# Nanobody substitutions against an anti-sigma factor antagonist

The target, an anti-sigma factor antagonist: MSQGPRRLLRLETVDGVTVVSFVDTKIVTEEQIQEVGEQLYSLVEDEGHKSLLLNFGNVQYLSSAALGKLINLKKKVAAVKGKLKLCCIHPDLLEVFRITRLDQVFEIYPEEQTALDKF

The starting nanobody, numbered sequentially: QVQLVESGGGSVQAGGSLRLSCVASGDTSGIFAMGWFRQAPGKEREGVAALLLIADETYYADSVKGRFTVSLDNAKNTVYLQMNSLKPEDTALYYCAAVVFLTAKLLEVELYNYWGQGTQVTVSA

A model of the two together, with the target as the first chain:
């Protein structure tokens, strides 16, 4: 029997906000993207977290499929009247958000504490 | 797996035009961008033009701006490179390539995951 999914997220609670960091520096395979998406969705749907801060500080490469997962996560958080913010996105990846106009869809902060201050 | 097949190469006199085509097949849903690259004899492969599939944005090397145009036919999974005002310096083997992860460095050879076999373009003086 195979083991269950590996833990791909690190979690910390700061003043009622769930701060999510990513274990892997490269999130590029279809399996990784599916598992990360499922673990993120479970935080909202199964575990009841409503205030999420995703810290991308450890993420150097991200599959384009992750954009769909993030948009879907935003919808799930909105459905429970929660808040979703992103932070610490590396410059090349942040430029992708700018050229795709996803910086207009997500609230993105350069630093974790700055984002926390706005919850 | 993504397969890329180029066509449309050939020989032309300076000042002429050619249109290259690249048909993508296989699992194309994960493609973030497609690009055209070229390699002249004895030189390194270099970026020529690229197109972001989800944002309809195009990028060009300085040496081809105003002369080359990259475009997409989404219905045919085909990317085109229209090459006008061709110069002998444009002589090269032209490659189509695709990248499946997020990057803004769309003319960087080493970041592309999938490659075609190449189509030769020869421009005589």

All structures and changes in binding here come from a computational model that predicts and scores interfaces, not from measurement.

## T103K

In CDR3, the binder's Thr103 hydrogen-bonds to the target's Asp92. What happens with T103K?

The design ranks far lower than its parent, the starting nanobody, which stays in place. The model finds no reliable binding arrangement. Lysine could in principle pair with aspartate, but its long, flexible side chain probably cannot reproduce threonine's short-range bond.

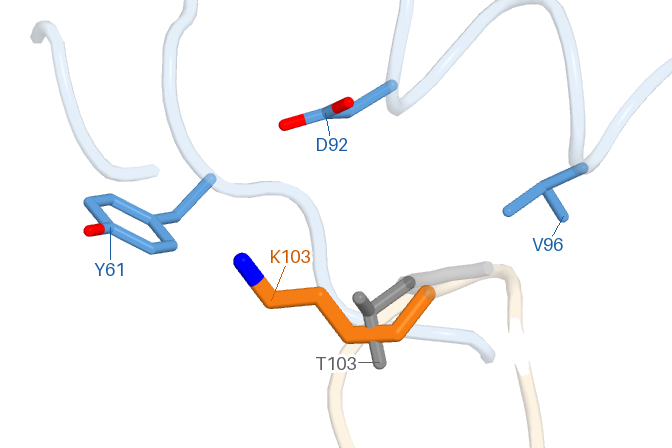
T103K near the target's Tyr61, Asp92 and Val96, with the old side chain gray, the new one orange and target residues blue. The close-ups each come from a single predicted structure, whose polar contacts are dashed; only those that persist from model to model count as bonds in the text.

## F32W

Phe32, in the binder's CDR1, rests against the target's Ser64 and Val96. How does F32W fare?

It ranks higher and becomes the parent. Tryptophan keeps both contacts and also reaches the target's Leu67 and Thr100, although the binder's Leu52 and Ile54 loosen their hold on the target's Ile99 and Thr100, respectively. The broader ring likely covers more of this largely nonpolar helical surface.

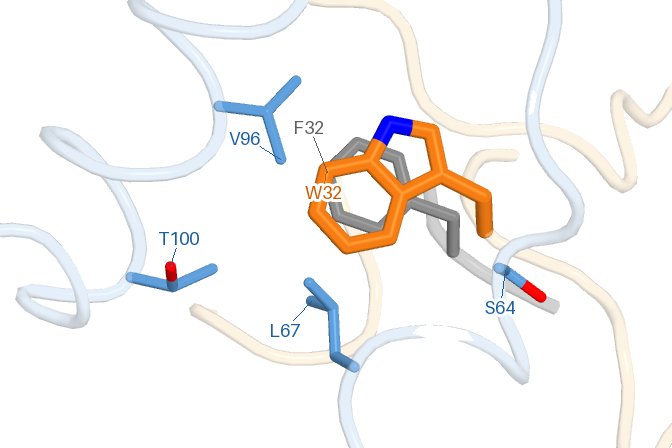
F32W with the target's Ser64, Leu67, Val96 and Thr100.

## I54M

The binder's Ile54, in CDR2, now only grazes the target's Thr100. What does I54M do?

This design ranks above the parent and replaces it, carrying F32W along. Met54 settles against the target's Leu67. Methionine is longer and more flexible than isoleucine, which may let it reach a hydrophobic partner that the branched side chain misses.

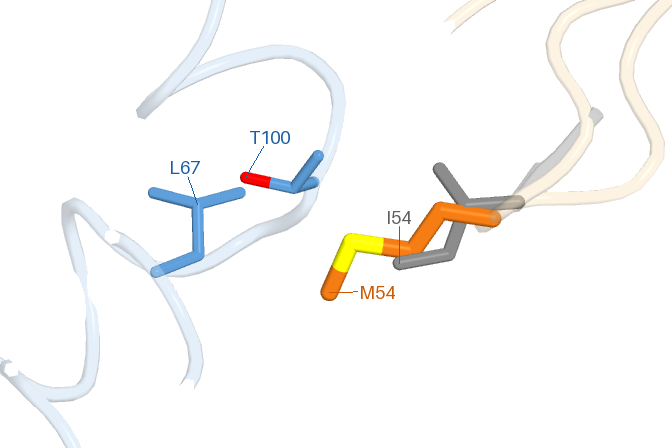
I54M beside the target's Leu67 and Thr100.

## A104P

Ala104, in the binder's CDR3, lies against the target's Glu95 and hydrogen-bonds through its backbone to Asp92. Where does A104P rank?

It ranks about level with the parent, which is kept. Proline touches both target residues but, lacking an amide hydrogen, gives up the backbone bond. The binder's Thr103 also loses its bond to Asp92, and Trp32 leaves the target's Leu67. Meanwhile the binder's Lys105 gains a salt bridge with Asp92, so gains and losses may cancel.

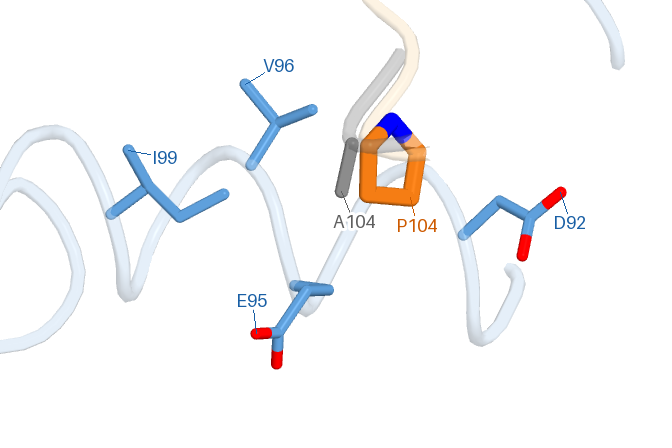
A104P with the target's Asp92, Glu95, Val96 and Ile99.

## L102N

The binder's Leu102, in CDR3, nestles among the target's Leu62, Ser64, Leu67, Leu93 and Val96, with a backbone-to-backbone hydrogen bond to Leu62. What comes of L102N?

The design falls far below the parent and is dropped. No dependable complex is predicted. Asparagine is close to leucine in size, but its polar amide would probably find few hydrogen-bond partners in this mostly hydrophobic pocket.

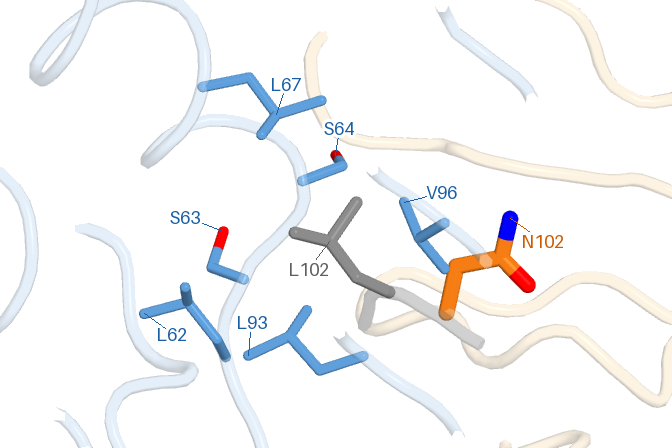
L102N laid onto the parent's pose, among the target's Leu62, Leu67, Leu93 and Val96.

## L102F

How does the same pocket, where the binder's Leu102 meets the target's Leu62, Leu67, Leu93 and Val96, respond to L102F?

The design ranks much lower, so leucine stays. The model cannot place this nanobody with confidence. Phenylalanine is hydrophobic too, which suggests that shape also matters: a larger, flat ring may not fit where a branched chain does.

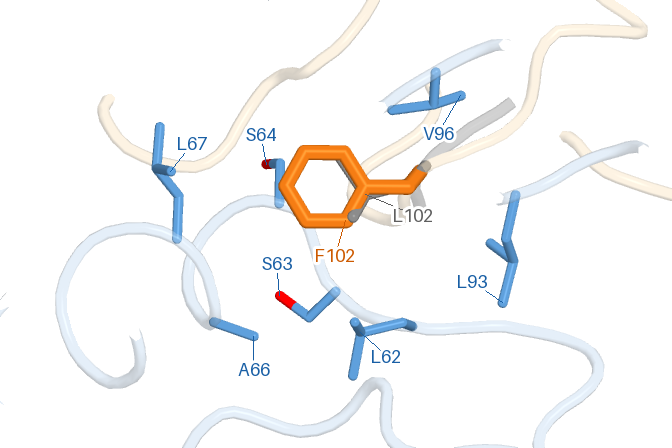
L102F with target residues including Leu62, Ala66, Leu67, Leu93 and Val96.

## T103L

The binder's Thr103 offers its hydroxyl to the target's Asp92. What is the effect of T103L?

A steep drop in rank follows, and the parent is retained. The predicted binding mode is uncertain. Leucine's side chain cannot hydrogen-bond, and since lysine also fares poorly here, the position seems to call for a small polar group.

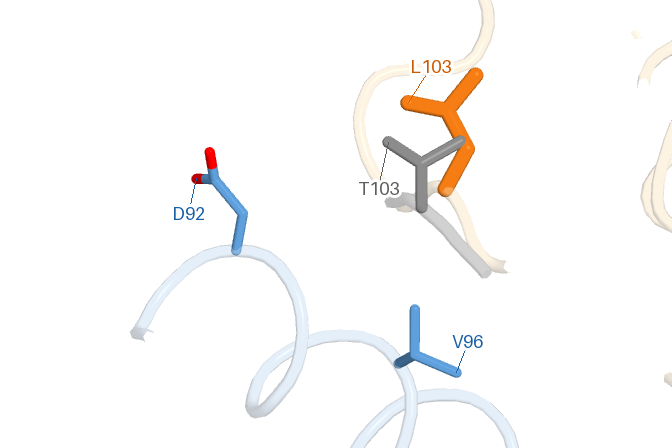
T103L near the target's Asp92 and Val96.

## A104G

The binder's Ala104 contacts the target's Glu95 and bonds through its backbone to Asp92. How does A104G compare?

It ranks far lower and is set aside, with no trustworthy pose to inspect. Glycine could still make the backbone bond, which proline manages without. The likelier cause is a floppier loop, or the loss of side-chain contact with Glu95, both of which alanine and proline avoid.

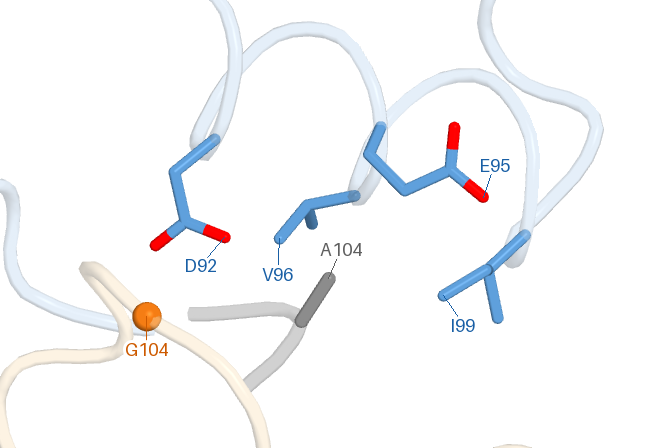
A104G laid onto the parent's pose, with the target's Asp92, Glu95, Val96 and Ile99.

## L52V

Leu52, in the binder's CDR2, makes only slight contact with the target's Ile99. What does L52V change?

The design ranks higher, and the new parent carries F32W, I54M and L52V. Valine itself still just brushes Ile99. Elsewhere, the binder's Glu57 comes to rest on Ile99 and Leu102 adds the target's Ser63, while Trp32 loses Leu67. The benefit is probably indirect, with a smaller side chain letting nearby residues settle against the target.

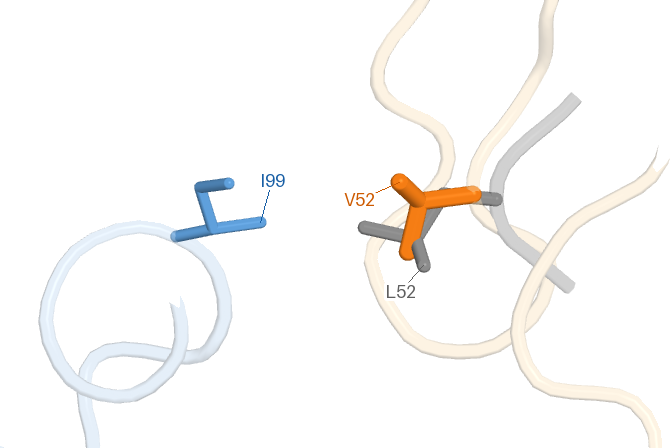
L52V beside the target's Ile99.

## L102S

The binder's Leu102 now touches the target's Ser63 along with Leu62, Ser64, Leu67, Leu93 and Val96. Where does L102S land?

It lands far below the parent and is not kept. The prediction yields no convincing complex. Serine is small and polar, so it would presumably leave much of the nonpolar pocket empty.

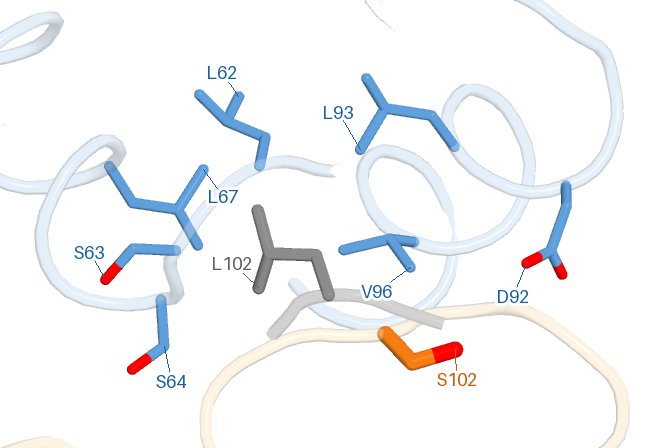
L102S laid onto the parent's pose, with target residues including Leu62, Ser63, Leu67, Leu93 and Val96.

## L106V

Leu106, in the binder's CDR3, has no consistent contact with the target. What happens with L106V?

The rank is essentially unchanged, and the parent stands. Valine makes no lasting contact either, though the binder's Met54 picks up the target's Thr100. A conservative substitution away from the contact surface probably has little to disturb.

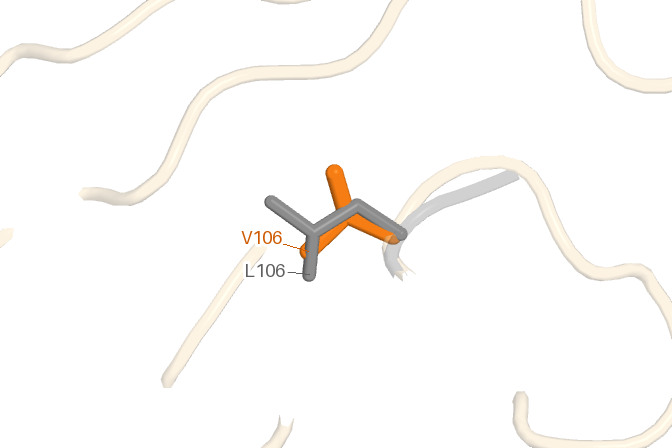
L106V, with no target residue close enough to be drawn.

## A55L

The binder's Ala55, in CDR2, sits against the target's Ile99. How does A55L turn out?

This design ranks much lower than the parent and is discarded. Leucine touches both Ile99 and Thr100 of the target, but the binder's Glu57 loses its contact with Ile99. The extra bulk may push CDR2 out of position, although the contacts alone do not explain so large a fall.

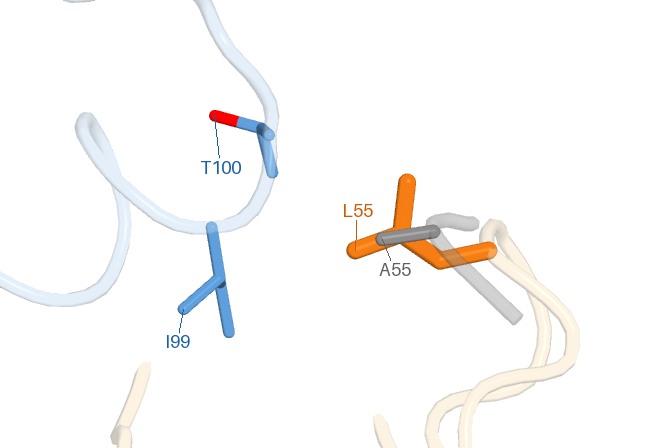
A55L with the target's Ile99 and Thr100.

## L102D

The binder's Leu102 fills the space lined by the target's Leu62, Leu67, Leu93 and Val96. What follows from L102D?

The design ranks far lower, and the parent is unchanged. The model settles on no credible arrangement. Burying a carboxylate among hydrocarbon side chains means stripping away its water with little in return, a likely reason for the drop.

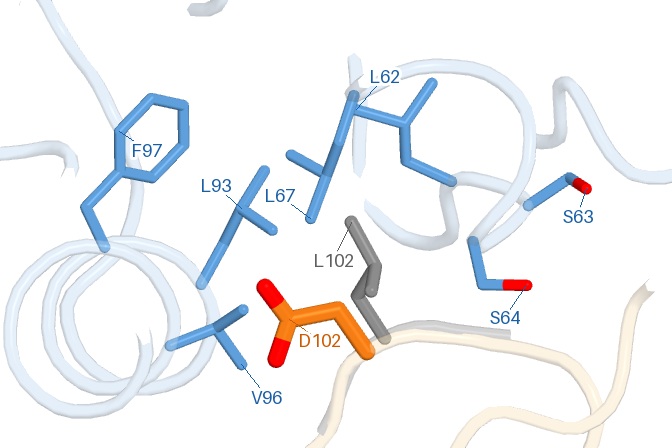
L102D laid onto the parent's pose, with target residues including Leu62, Leu67, Leu93, Val96 and Phe97.

## T103L with Val52 present

In the current parent, the binder's Thr103 still hydrogen-bonds to the target's Asp92. What does T103L do in this background?

It again ranks far below the parent, so threonine stays. This time there is a pose to read: leucine only skims the target's Val96, and the binder's Ala104 also loses its backbone bond to Asp92. Threonine may therefore both bond to the target and position the neighboring backbone.

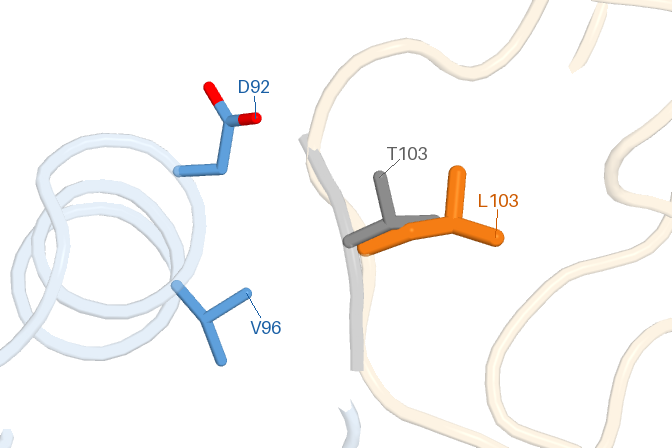
T103L with the target's Asp92 and Val96.

## D27E

Asp27, in the binder's CDR1, lies near the target's Glu30, which is also negatively charged. How does D27E rank?

It ranks about the same as the parent and is not adopted. Glu27 has no persistent contact with the target. The like-charge pair disappears without a clear gain, suggesting that any repulsion there is minor.

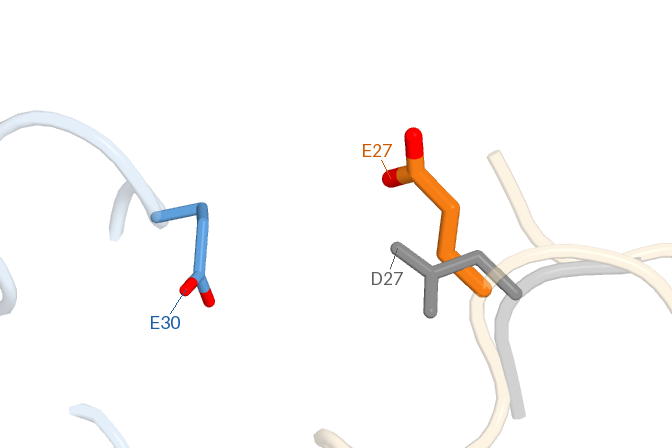
D27E and the target's Glu30.

## A104H

The binder's Ala104 touches the target's Glu95, with its backbone bonded to Asp92. What results from A104H?

The design ranks lower, so alanine is kept. Histidine preserves both interactions and adds packing and a further hydrogen bond with Asp92. The binder's Trp32 gains the target's Ile99, while Leu102 loses Ser63. These contacts do not readily explain the decline, though the larger ring may shift CDR3 in a way that compact alanine and proline do not.

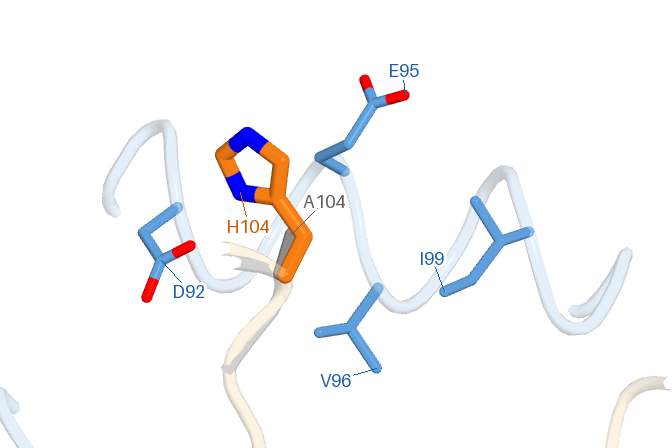
A104H with the target's Asp92, Glu95, Val96 and Ile99.

## Y59N

The binder's Tyr59, in CDR2, lightly brushes the target's Ile99. What does Y59N do?

The design and its parent rank about equally, and the parent remains. Asparagine has no regular contact with the target, so the ring's glancing touch probably contributes little.

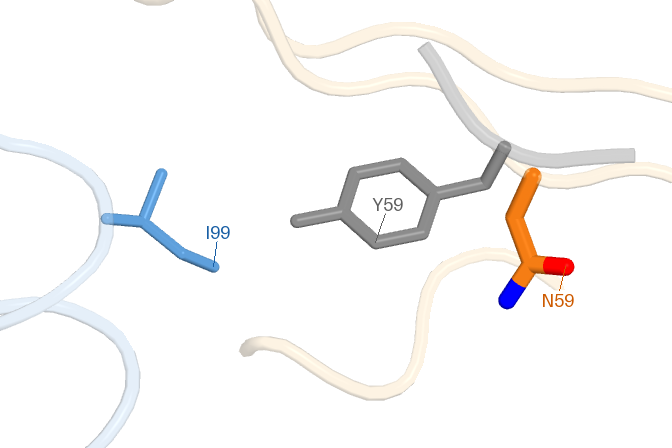
Y59N near the target's Ile99.

## V52Y

The binder's Val52 is only marginally in contact with the target's Ile99. How does V52Y compare?

It ranks far lower and is left behind. Tyrosine does press against Ile99, but its bulk probably crowds the surrounding loops. At this position rank falls as size grows, from valine to leucine to tyrosine.

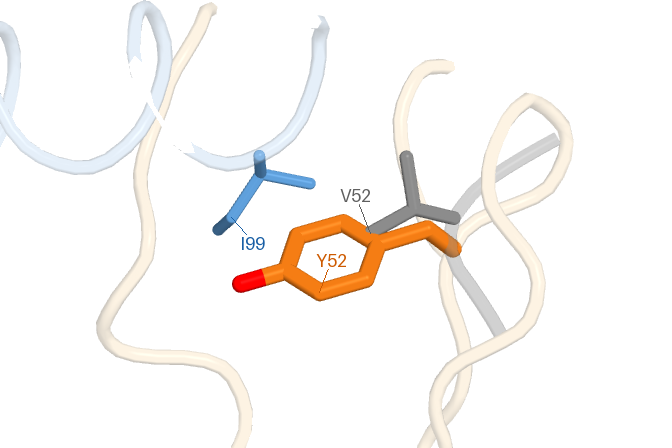
V52Y beside the target's Ile99.

## What this target wants from a binder

The best design carries F32W, I54M and L52V. It ranks far higher than the starting nanobody, and its interface is predicted with confidence.

Its sequence: QVQLVESGGGSVQAGGSLRLSCVASGDTSGIWAMGWFRQAPGKEREGVAALVLMADETYYADSVKGRFTVSLDNAKNTVYLQMNSLKPEDTALYYCAAVVFLTAKLLEVELYNYWGQGTQVTVSA

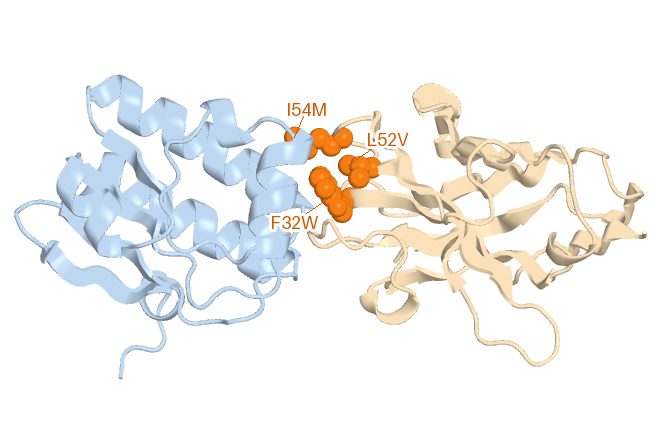
The whole final complex, with the target pale blue, the binder pale orange and the side chains that differ from the start as orange spheres.

The predictions favor an interface centered on CDR3. The binder's Leu102 occupies the pocket formed by the target's Leu62, Leu67, Leu93 and Val96, where the polar, charged and aromatic replacements tried all rank far lower. The binder's Thr103 supplies a short hydrogen bond to the target's Asp92, and position 104 suits a compact side chain, alanine or proline. The binder's Gly30 and Val100 bond through their backbones to the target's Ser64, and Phe101 lies against Tyr61, but these positions are untested.

Around that center, the model prefers a broad aromatic at binder position 32, over the target's Val96 and Thr100, and a flexible hydrophobic chain at 54, reaching Leu67. Binder positions 52 and 55, near the target's Ile99, do best when small, while 27, 59 and 106 tolerate the substitutions tried.

The predictions argue against replacing Leu102 or Thr103, putting glycine or histidine at 104, and adding bulk at 52 or 55, even when that bulk makes new contacts.